Substitutions in a minibinder against an Acetobacter DUF2147 protein

The target is a DUF2147 domain-containing protein from Acetobacter.

Target sequence: MRARLLPCLCRAFFLSVGMSAAALPAFADKPTGEWVGMLVTDQGTCPDHQDSILQVETDRVAFTPATGTLVLRGKPDKNFTRLHAQLMLKDKDGKPLPWVFEGQPDGDSIKGVFGTPNCRAHIVLHRPQGSAWKNFMGD

Starting binder sequence: NLLFFIIVFIFALIIGILEAQISYLKEKAKKEKSKKKKEKIEDGIPGLLREKYKYEKMRNDFIKENQ

Here is the predicted structure of the unmutated complex.
């Protein structure tokens, strides 16, 4: 009887400790690093001819649409649940031309939207395959 | 087969050059004290990242197709 109770108690204790350790998400599953995807234009004409790059750091977000020369910048929220970046441009008349990106982590990807006064697009961002392969090889 | 090795080696050279350029710009940006100049240097990095990831995918696809 005692030996049967001891294995059950150790198993229950071990599971409880494991669950407590997994409850520290602030250091796990951060969306930091580089992400890549192609914009899919929903309305108007967005820069969708090449891959876009999203760079996420603890204190900054940078989104570079396919143009490669215009970088939208912002800061993540404290939980990394909203990734916002923008760039305020002006036309030749001084009228605002905001470029805006909003993204949310969704499993192994980031789902986002991109907009200007002239277009709207959506994007699904993934980790670069070469980067994932490099991490797998233990570099 | 010799051709396979040569092609994979060429991919490694292209990717290695791009990685070196990215690392150089990152280190240059770290040393820059002016926020405006720092951001100008950083603006060159995403284009290089896009090219590197493109060639990495091409290399991986080539290896997968020819192994």
């Amino acid at each position: 009887m005692r030996a049967r109770l001891l294995p059950c108690l150790c198993r229950a204790f071990f599971l409880s400790v494991g669950m407590s350790a997994a409850a520290l998400p602030a250091f796990a599953d951060k969306p930091t690093g580089e992400w890549v995807g192609m914009l899919v234009t929903d309305q108007g004409t967005c820069p969708d001819h090449q891959d876009s790059i999203l760079q996420v750091e603890t204190d900054r977000v940078a989104f570079t649409p396919a143009t490669g020369t215009l970088v939208l910048r912002g800061k993540p929220d404290k939980n990394f649940t909203r990734l916002h970046a923008q760039l305020m441009l002006k036309d030749k008349d001084g009228k605002p031309l905001p470029w805006v990106f909003e993204g949310q982590p969704d499993g192994d990807s980031i789902k986002g939207v991109f907009g200007t006064p002239n277009c709207r697009a959506h994007i699904v961002l993934h980790r670069p395959q070469g980067s994932a392969w490099k991490n797998f090889m233990g570099d | 087969n010799l051709l396979f090795f040569i092609i994979v080696f060429i991919f490694a050279l292209i990717i290695g050059i791009l990685e070196a350029q990215i690392s150089y710009l990152k280190e240059k940006a770290k040393k820059e004290k002016s926020k405006k100049k720092k951001e100008k240097i950083e603006d060159g990095i995403p284009g290089l990242l896009r090219e590197k990831y493109k060639y990495e995918k091409m290399r991986n696809d080539f290896i997968k197709e020819n192994q």

Every verdict on binding is a prediction from a modeled interface, with structures and outcomes alike computed rather than measured.

What does E42D+D43S, in the binder's second helix, do to the starting design?

Prediction: Computed binding goes down sharply. In the template, meaning the best design so far, both acids form salt bridges with target R73, while the variant cannot be placed reliably. Shortening one acid and removing the other probably undermines that pairing.

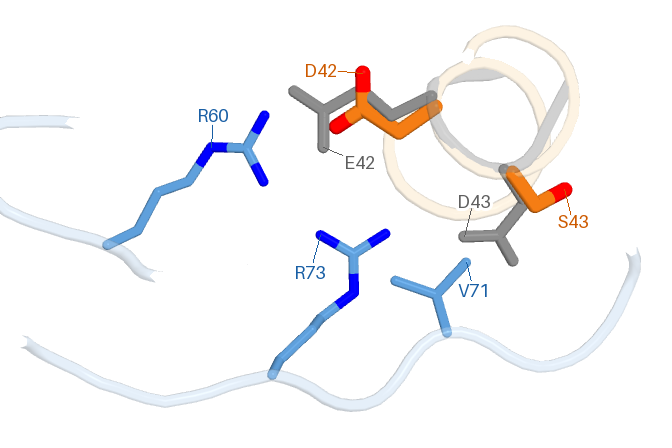
E42D+D43S laid onto the template's pose, with old side chains in gray, new ones in orange, and target R60, V71 and R73 in blue. Each close-up shows one of several predicted models, with close polar atoms joined by dashes; only those that persist from model to model count as bonds in the text.

How does K26R+D43W fare, with one substitution in each helix?

Prediction: The variant is far less likely to bind, by the model. Binder K26 pairs with target E34 in the template, and binder D43 with target R73. Arginine keeps its predecessor's charge, so the bulky, neutral tryptophan is the likelier culprit, but no dependable complex emerges to show this.

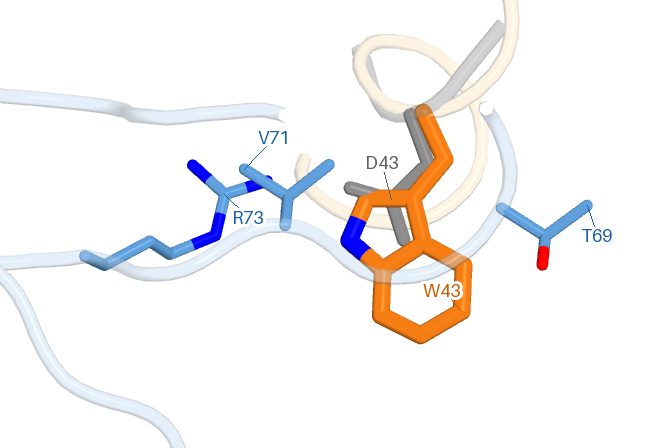
D43W overlaid on the template's pose, near target T69, V71 and R73.

What follows from E39K+Y53L?

Prediction: Computed binding falls steeply, and the binder's placement becomes uncertain. Binder E39 holds target R73 through a salt bridge and a backbone hydrogen bond, while binder Y53 hydrogen-bonds to target E34 and rests against I53 and P128. Lysine may repel the arginine, and leucine lacks the broad aromatic ring.

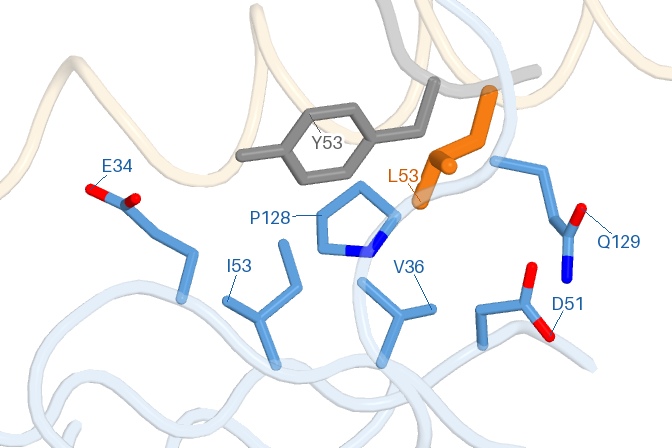
Y53L among target E34, V36, I53 and P128.

And if E42M is the only substitution?

Prediction: By the model, binding becomes much less likely, with no trustworthy pose. Methionine is long and flexible but uncharged, so it cannot reproduce the salt bridge from binder E42 to target R73. Because the change stands alone, it suggests that the acid itself matters here.

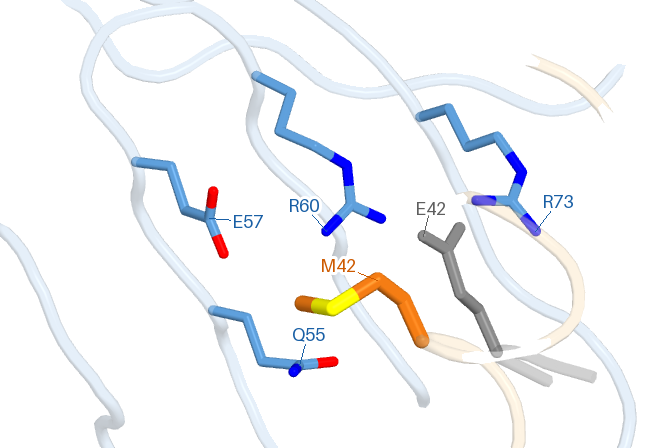
E42M beside target Q55, E57, R60 and R73.

What happens when two neighbors change in L49Q+R50M?

Prediction: There is a large drop in computed binding. In the template, binder L49 lies against target E34 and Q55, and binder R50 hydrogen-bonds to target Q50 and touches I53. The variant has no settled pose. Making the leucine polar or removing the arginine's hydrogen-bonding group could each contribute.

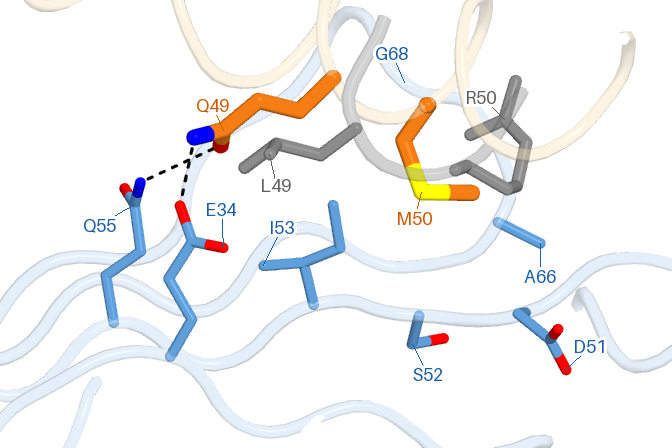
L49Q+R50M with target E34, D51, I53 and Q55.

Where does Y53F+N60S leave the design?

Prediction: Computed binding goes up, and this variant becomes the template. Phenylalanine gives up the hydrogen bond to target E34 but still meets E34, I53 and P128, and adds V36. This largely nonpolar patch may prefer a ring without a hydroxyl. Binder N60 only grazes target Q129 and G130, and S60 has no consistent partner.

Elsewhere, binder E42 now leans on target R60 and binder L49 on target I53, while binder R50 slips from target Q50. The ring offers the clearer explanation, though the two substitutions are not separated.

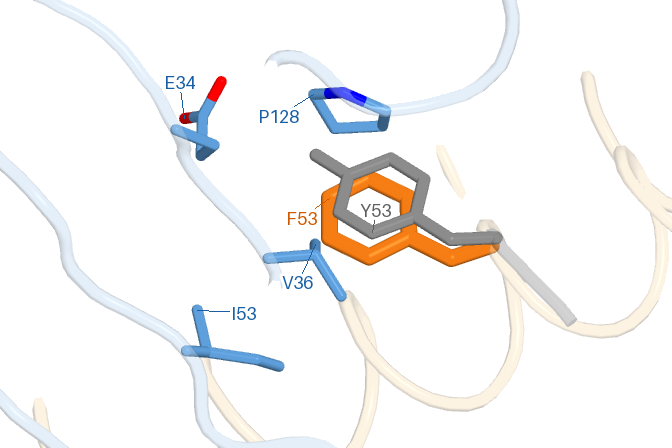
Y53F with target E34, V36, I53 and P128.

What does E42D do by itself?

Prediction: The variant is much less likely to bind, by the model. In this template, binder E42 both lies against target R60 and forms a salt bridge with it. Aspartate, one carbon shorter, keeps the bridge but loses the packing, and binder E39 loses its backbone hydrogen bond to target R73. Reach seems to matter as well as charge.

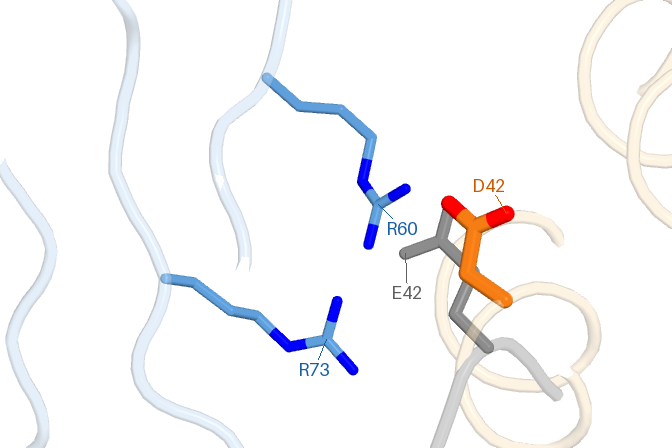
E42D near target R60 and R73.

How does the model respond to F53Y+K57A?

Prediction: Computed binding goes down. The restored tyrosine touches target V36 and P128 but misses E34 and I53, which phenylalanine reaches. Alanine also removes the faint contact of binder K57 with target Q129. This fits a preference for phenylalanine, although the lost lysine may share responsibility.

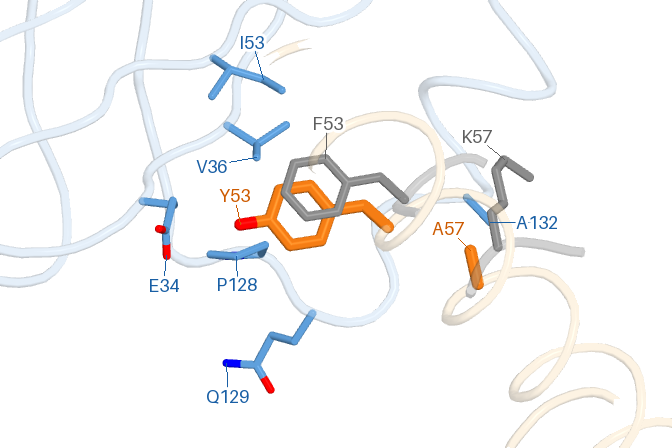
F53Y+K57A with target E34, V36, I53, P128 and Q129.

What about two aromatic rings late in the second helix, E56Y+K64F?

Prediction: Binding is far less likely, by the model, and no reliable arrangement is found. In the template, binder E56 only brushes target P128 and Q129, and binder K64 has no regular contact. These sparse contacts do not explain so large a loss.

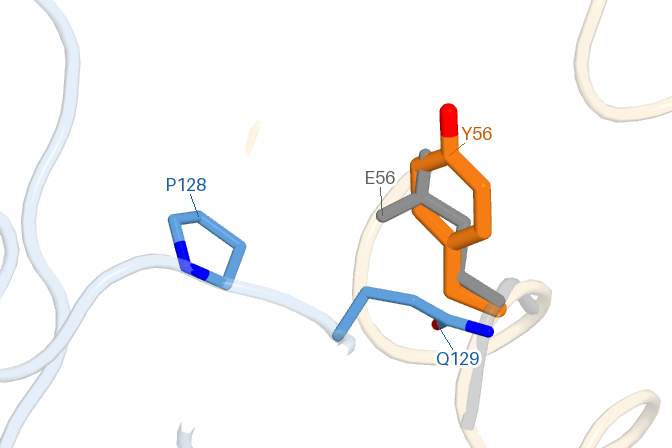
E56Y superimposed on the template's pose, beside target P128 and Q129.

What is the effect of R50L?

Prediction: Computed binding stays about level, and the template is kept. Binder R50 has only glancing contacts with target Q50, I53 and G68. Leucine settles against target Q50 and T67, but the pose shifts and binder E42 loses its packing with target R60. Gain and loss may cancel, and the positive charge appears dispensable here.

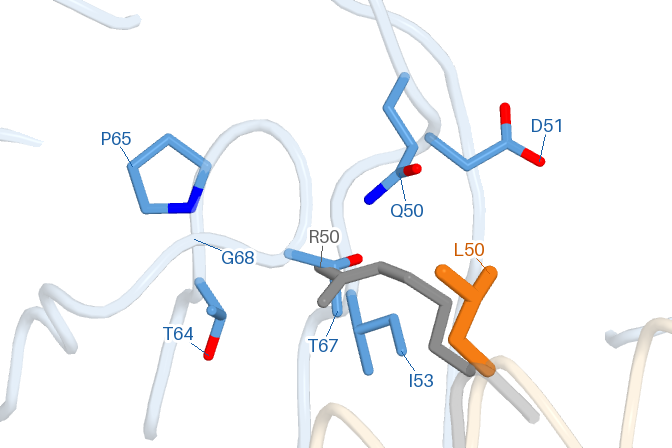
R50L among target Q50, I53, T67 and G68.

How does P46M+R50K compare with the template?

Prediction: Computed binding drops a long way, leaving no credible pose. Binder P46 sits against target T64 in the template, whereas binder R50 is loosely engaged. Since position 50 tolerates leucine and lysine preserves the charge, suspicion falls on the long methionine, which may not fit where compact proline does.

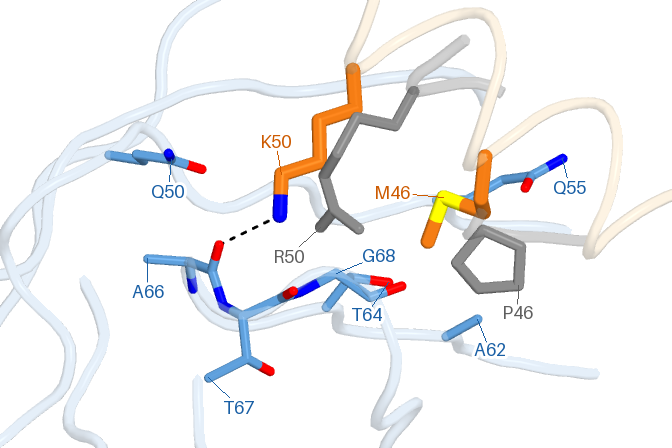
P46M+R50K with target Q50, Q55, T64 and G68.

What comes of E42V+R50S?

Prediction: The model makes this variant far less likely to bind and cannot place it with confidence. Short, neutral valine cannot replace the salt bridge from binder E42 to target R60, and it suits helices poorly. Serine replaces an arginine that merely skims the target, so position 42 is the more plausible cause.

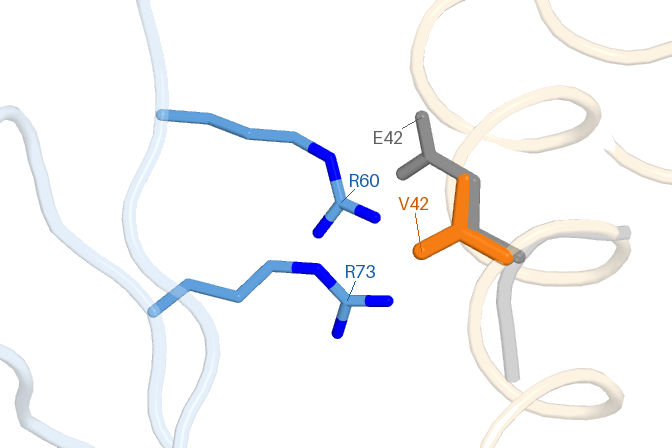
E42V laid onto the template's pose, near target R60 and R73.

What if an acid becomes its amide, in D43N?

Prediction: The variant is more likely to bind, by the model, and becomes the template. Binder D43 forms a salt bridge with target R73; asparagine hydrogen-bonds to that arginine instead and also rests on target V71. A neutral amide is probably easier to bury beside valine than a charged group.

The gain comes even though binder E39 loses its backbone hydrogen bond to target R73, and binder E42 and L49 lose their packing with target R60 and I53, respectively.

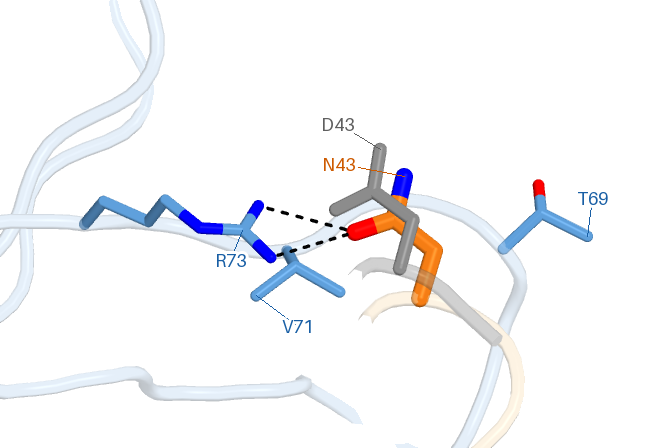
D43N with target T69, V71 and R73.

How does E39Q+G44F turn out?

Prediction: Computed binding goes down markedly. Glutamine lies against target R73 as binder E39 does, and neither glycine nor phenylalanine at binder position 44 finds a lasting contact. Binder R59 even gains a hydrogen bond to the backbone of target G130. The contacts do not account for the drop, though losing a negative charge near R73 may matter.

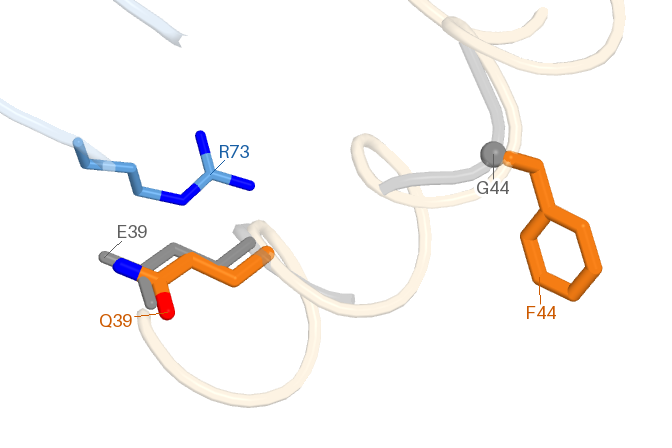
E39Q+G44F shown with target R73.

What does the single substitution E56G do?

Prediction: By the model, binding is less likely. Binder E56 lightly touches target Q129, G130 and S131, and glycine retains only a slight contact with G130. Little is lost directly, so part of the cost may come from glycine's tendency to loosen a helix.

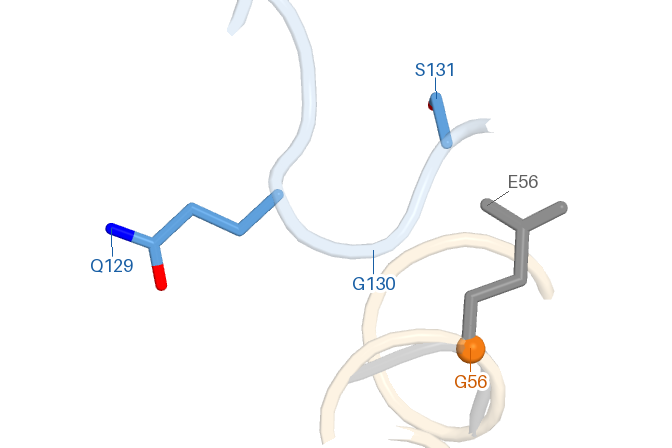
E56G beside target Q129, G130 and S131.

What results from G44F+R59A?

Prediction: Computed binding rises, and both substitutions enter the template. Where glycine has no steady partner, binder F44 now meets target T69. Binder R59 only skims target G130, S131 and A132, whereas alanine sits against target W133. The binder's first helix joins in too, with F4 and V8 against target F136 and F11 against W133.

Trimming a long, charged side chain may let these target aromatics settle onto a nonpolar surface. G44F also appears in a losing variant, which points toward R59A, but neither is tested alone.

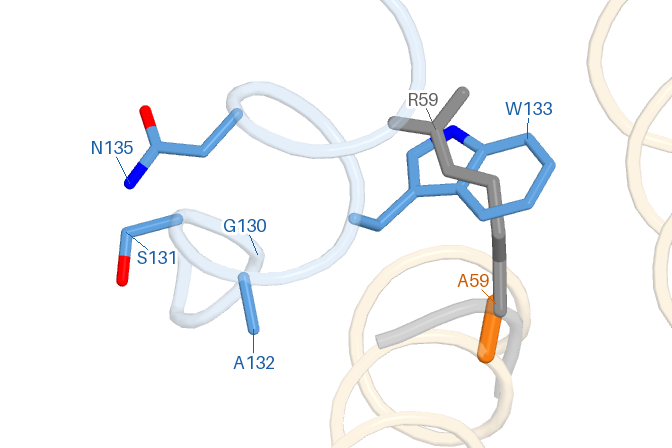
R59A with target G130, S131, A132 and W133.

Which way does F4E+P46L move the design?

Prediction: The variant is much less likely to bind, by the model, and has no well-defined pose. In the template, binder F4 contacts target F136 and binder P46 contacts target T64. Glutamate would put a charge against an aromatic ring, and leucine may crowd the threonine. Either could be responsible.

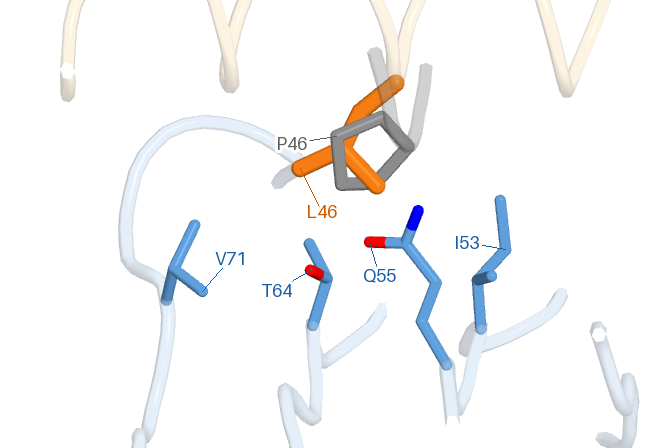
P46L near target I53, Q55, T64 and V71.

What should we expect from K38E+I45Q?

Prediction: Computed binding falls heavily, and the complex is no longer modeled reliably. Binder K38 has no persistent target contact in the template, and binder I45 just reaches target Q55, so the contacts give little explanation. Reversing a charge and making a hydrophobic residue polar might disturb the binder itself.

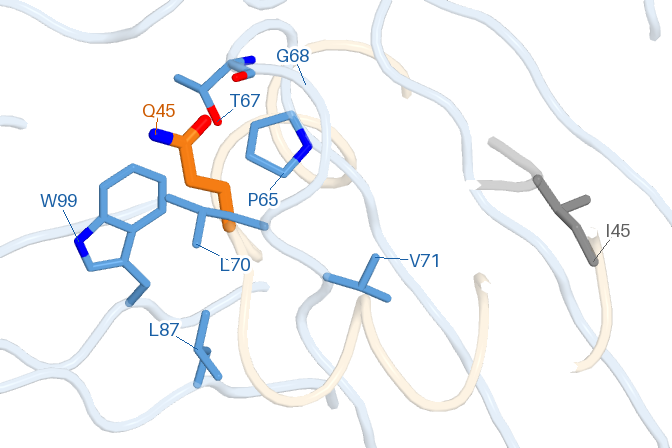
I45Q overlaid on the template's pose, with target P65, T67, L70 and V71.

How does E39Q+F53R fare?

Prediction: Binding becomes far less likely, by the model, with no convincing pose. In this template, binder E39 forms a salt bridge with target R73, and binder F53 covers target E34, V36, I53 and P128. Glutamine cannot keep the ion pair, and arginine probably suits the mostly nonpolar patch poorly, despite the nearby E34.

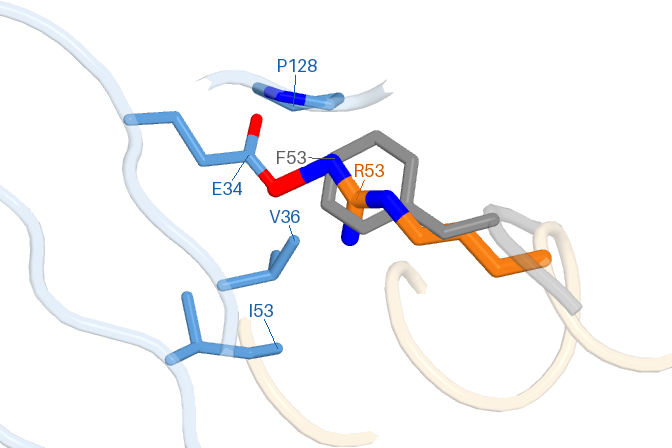
F53R among target E34, V36, I53 and P128.

The best design overall carries D43N+G44F+Y53F+R59A+N60S. By the model, it is far more likely to bind than the starting design, and its interface is predicted with confidence.

Final binder sequence: NLLFFIIVFIFALIIGILEAQISYLKEKAKKEKSKKKKEKIENFIPGLLREKFKYEKMASDFIKENQ

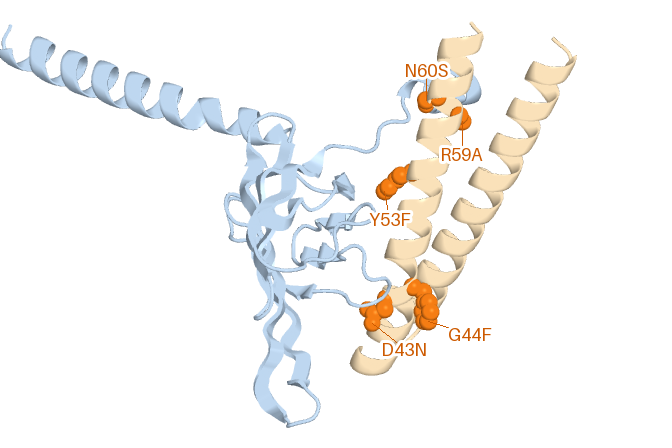
The whole final complex, with the target in pale blue, the binder in pale orange and side chains that differ from the start as orange spheres.

The predictions favor a second helix that meets target R73 and R60 with glutamates at binder positions 39 and 42 and a neutral asparagine at 43, which also touches target T69 and V71. The evidence is firmest at 42 and 43, where single substitutions isolate the effect. Further along, the favored design keeps compact P46 against target T64 and L49 against target Q55, and sets F53 on the target patch of E34, V36, I53 and P128. Binder position 50 accepts either arginine or leucine.

They also favor the combination of phenylalanine at 44, beside target T69, and a small alanine at 59. In the final model, target W133 and F136 lie on a mostly nonpolar surface that includes binder F4, V8, F11, A12, I15, A59 and I63. Binder E56 also touches W133, and binder S60 hydrogen-bonds to the target backbone at G130 and W133.

The predictions argue against shortening or neutralizing binder E42 and against glycine at 56. With less certainty, because these substitutions come in pairs, they disfavor removing the acid at 39, adding bulk at 43 or 46, and putting a charge in place of the rings at 4 or 53.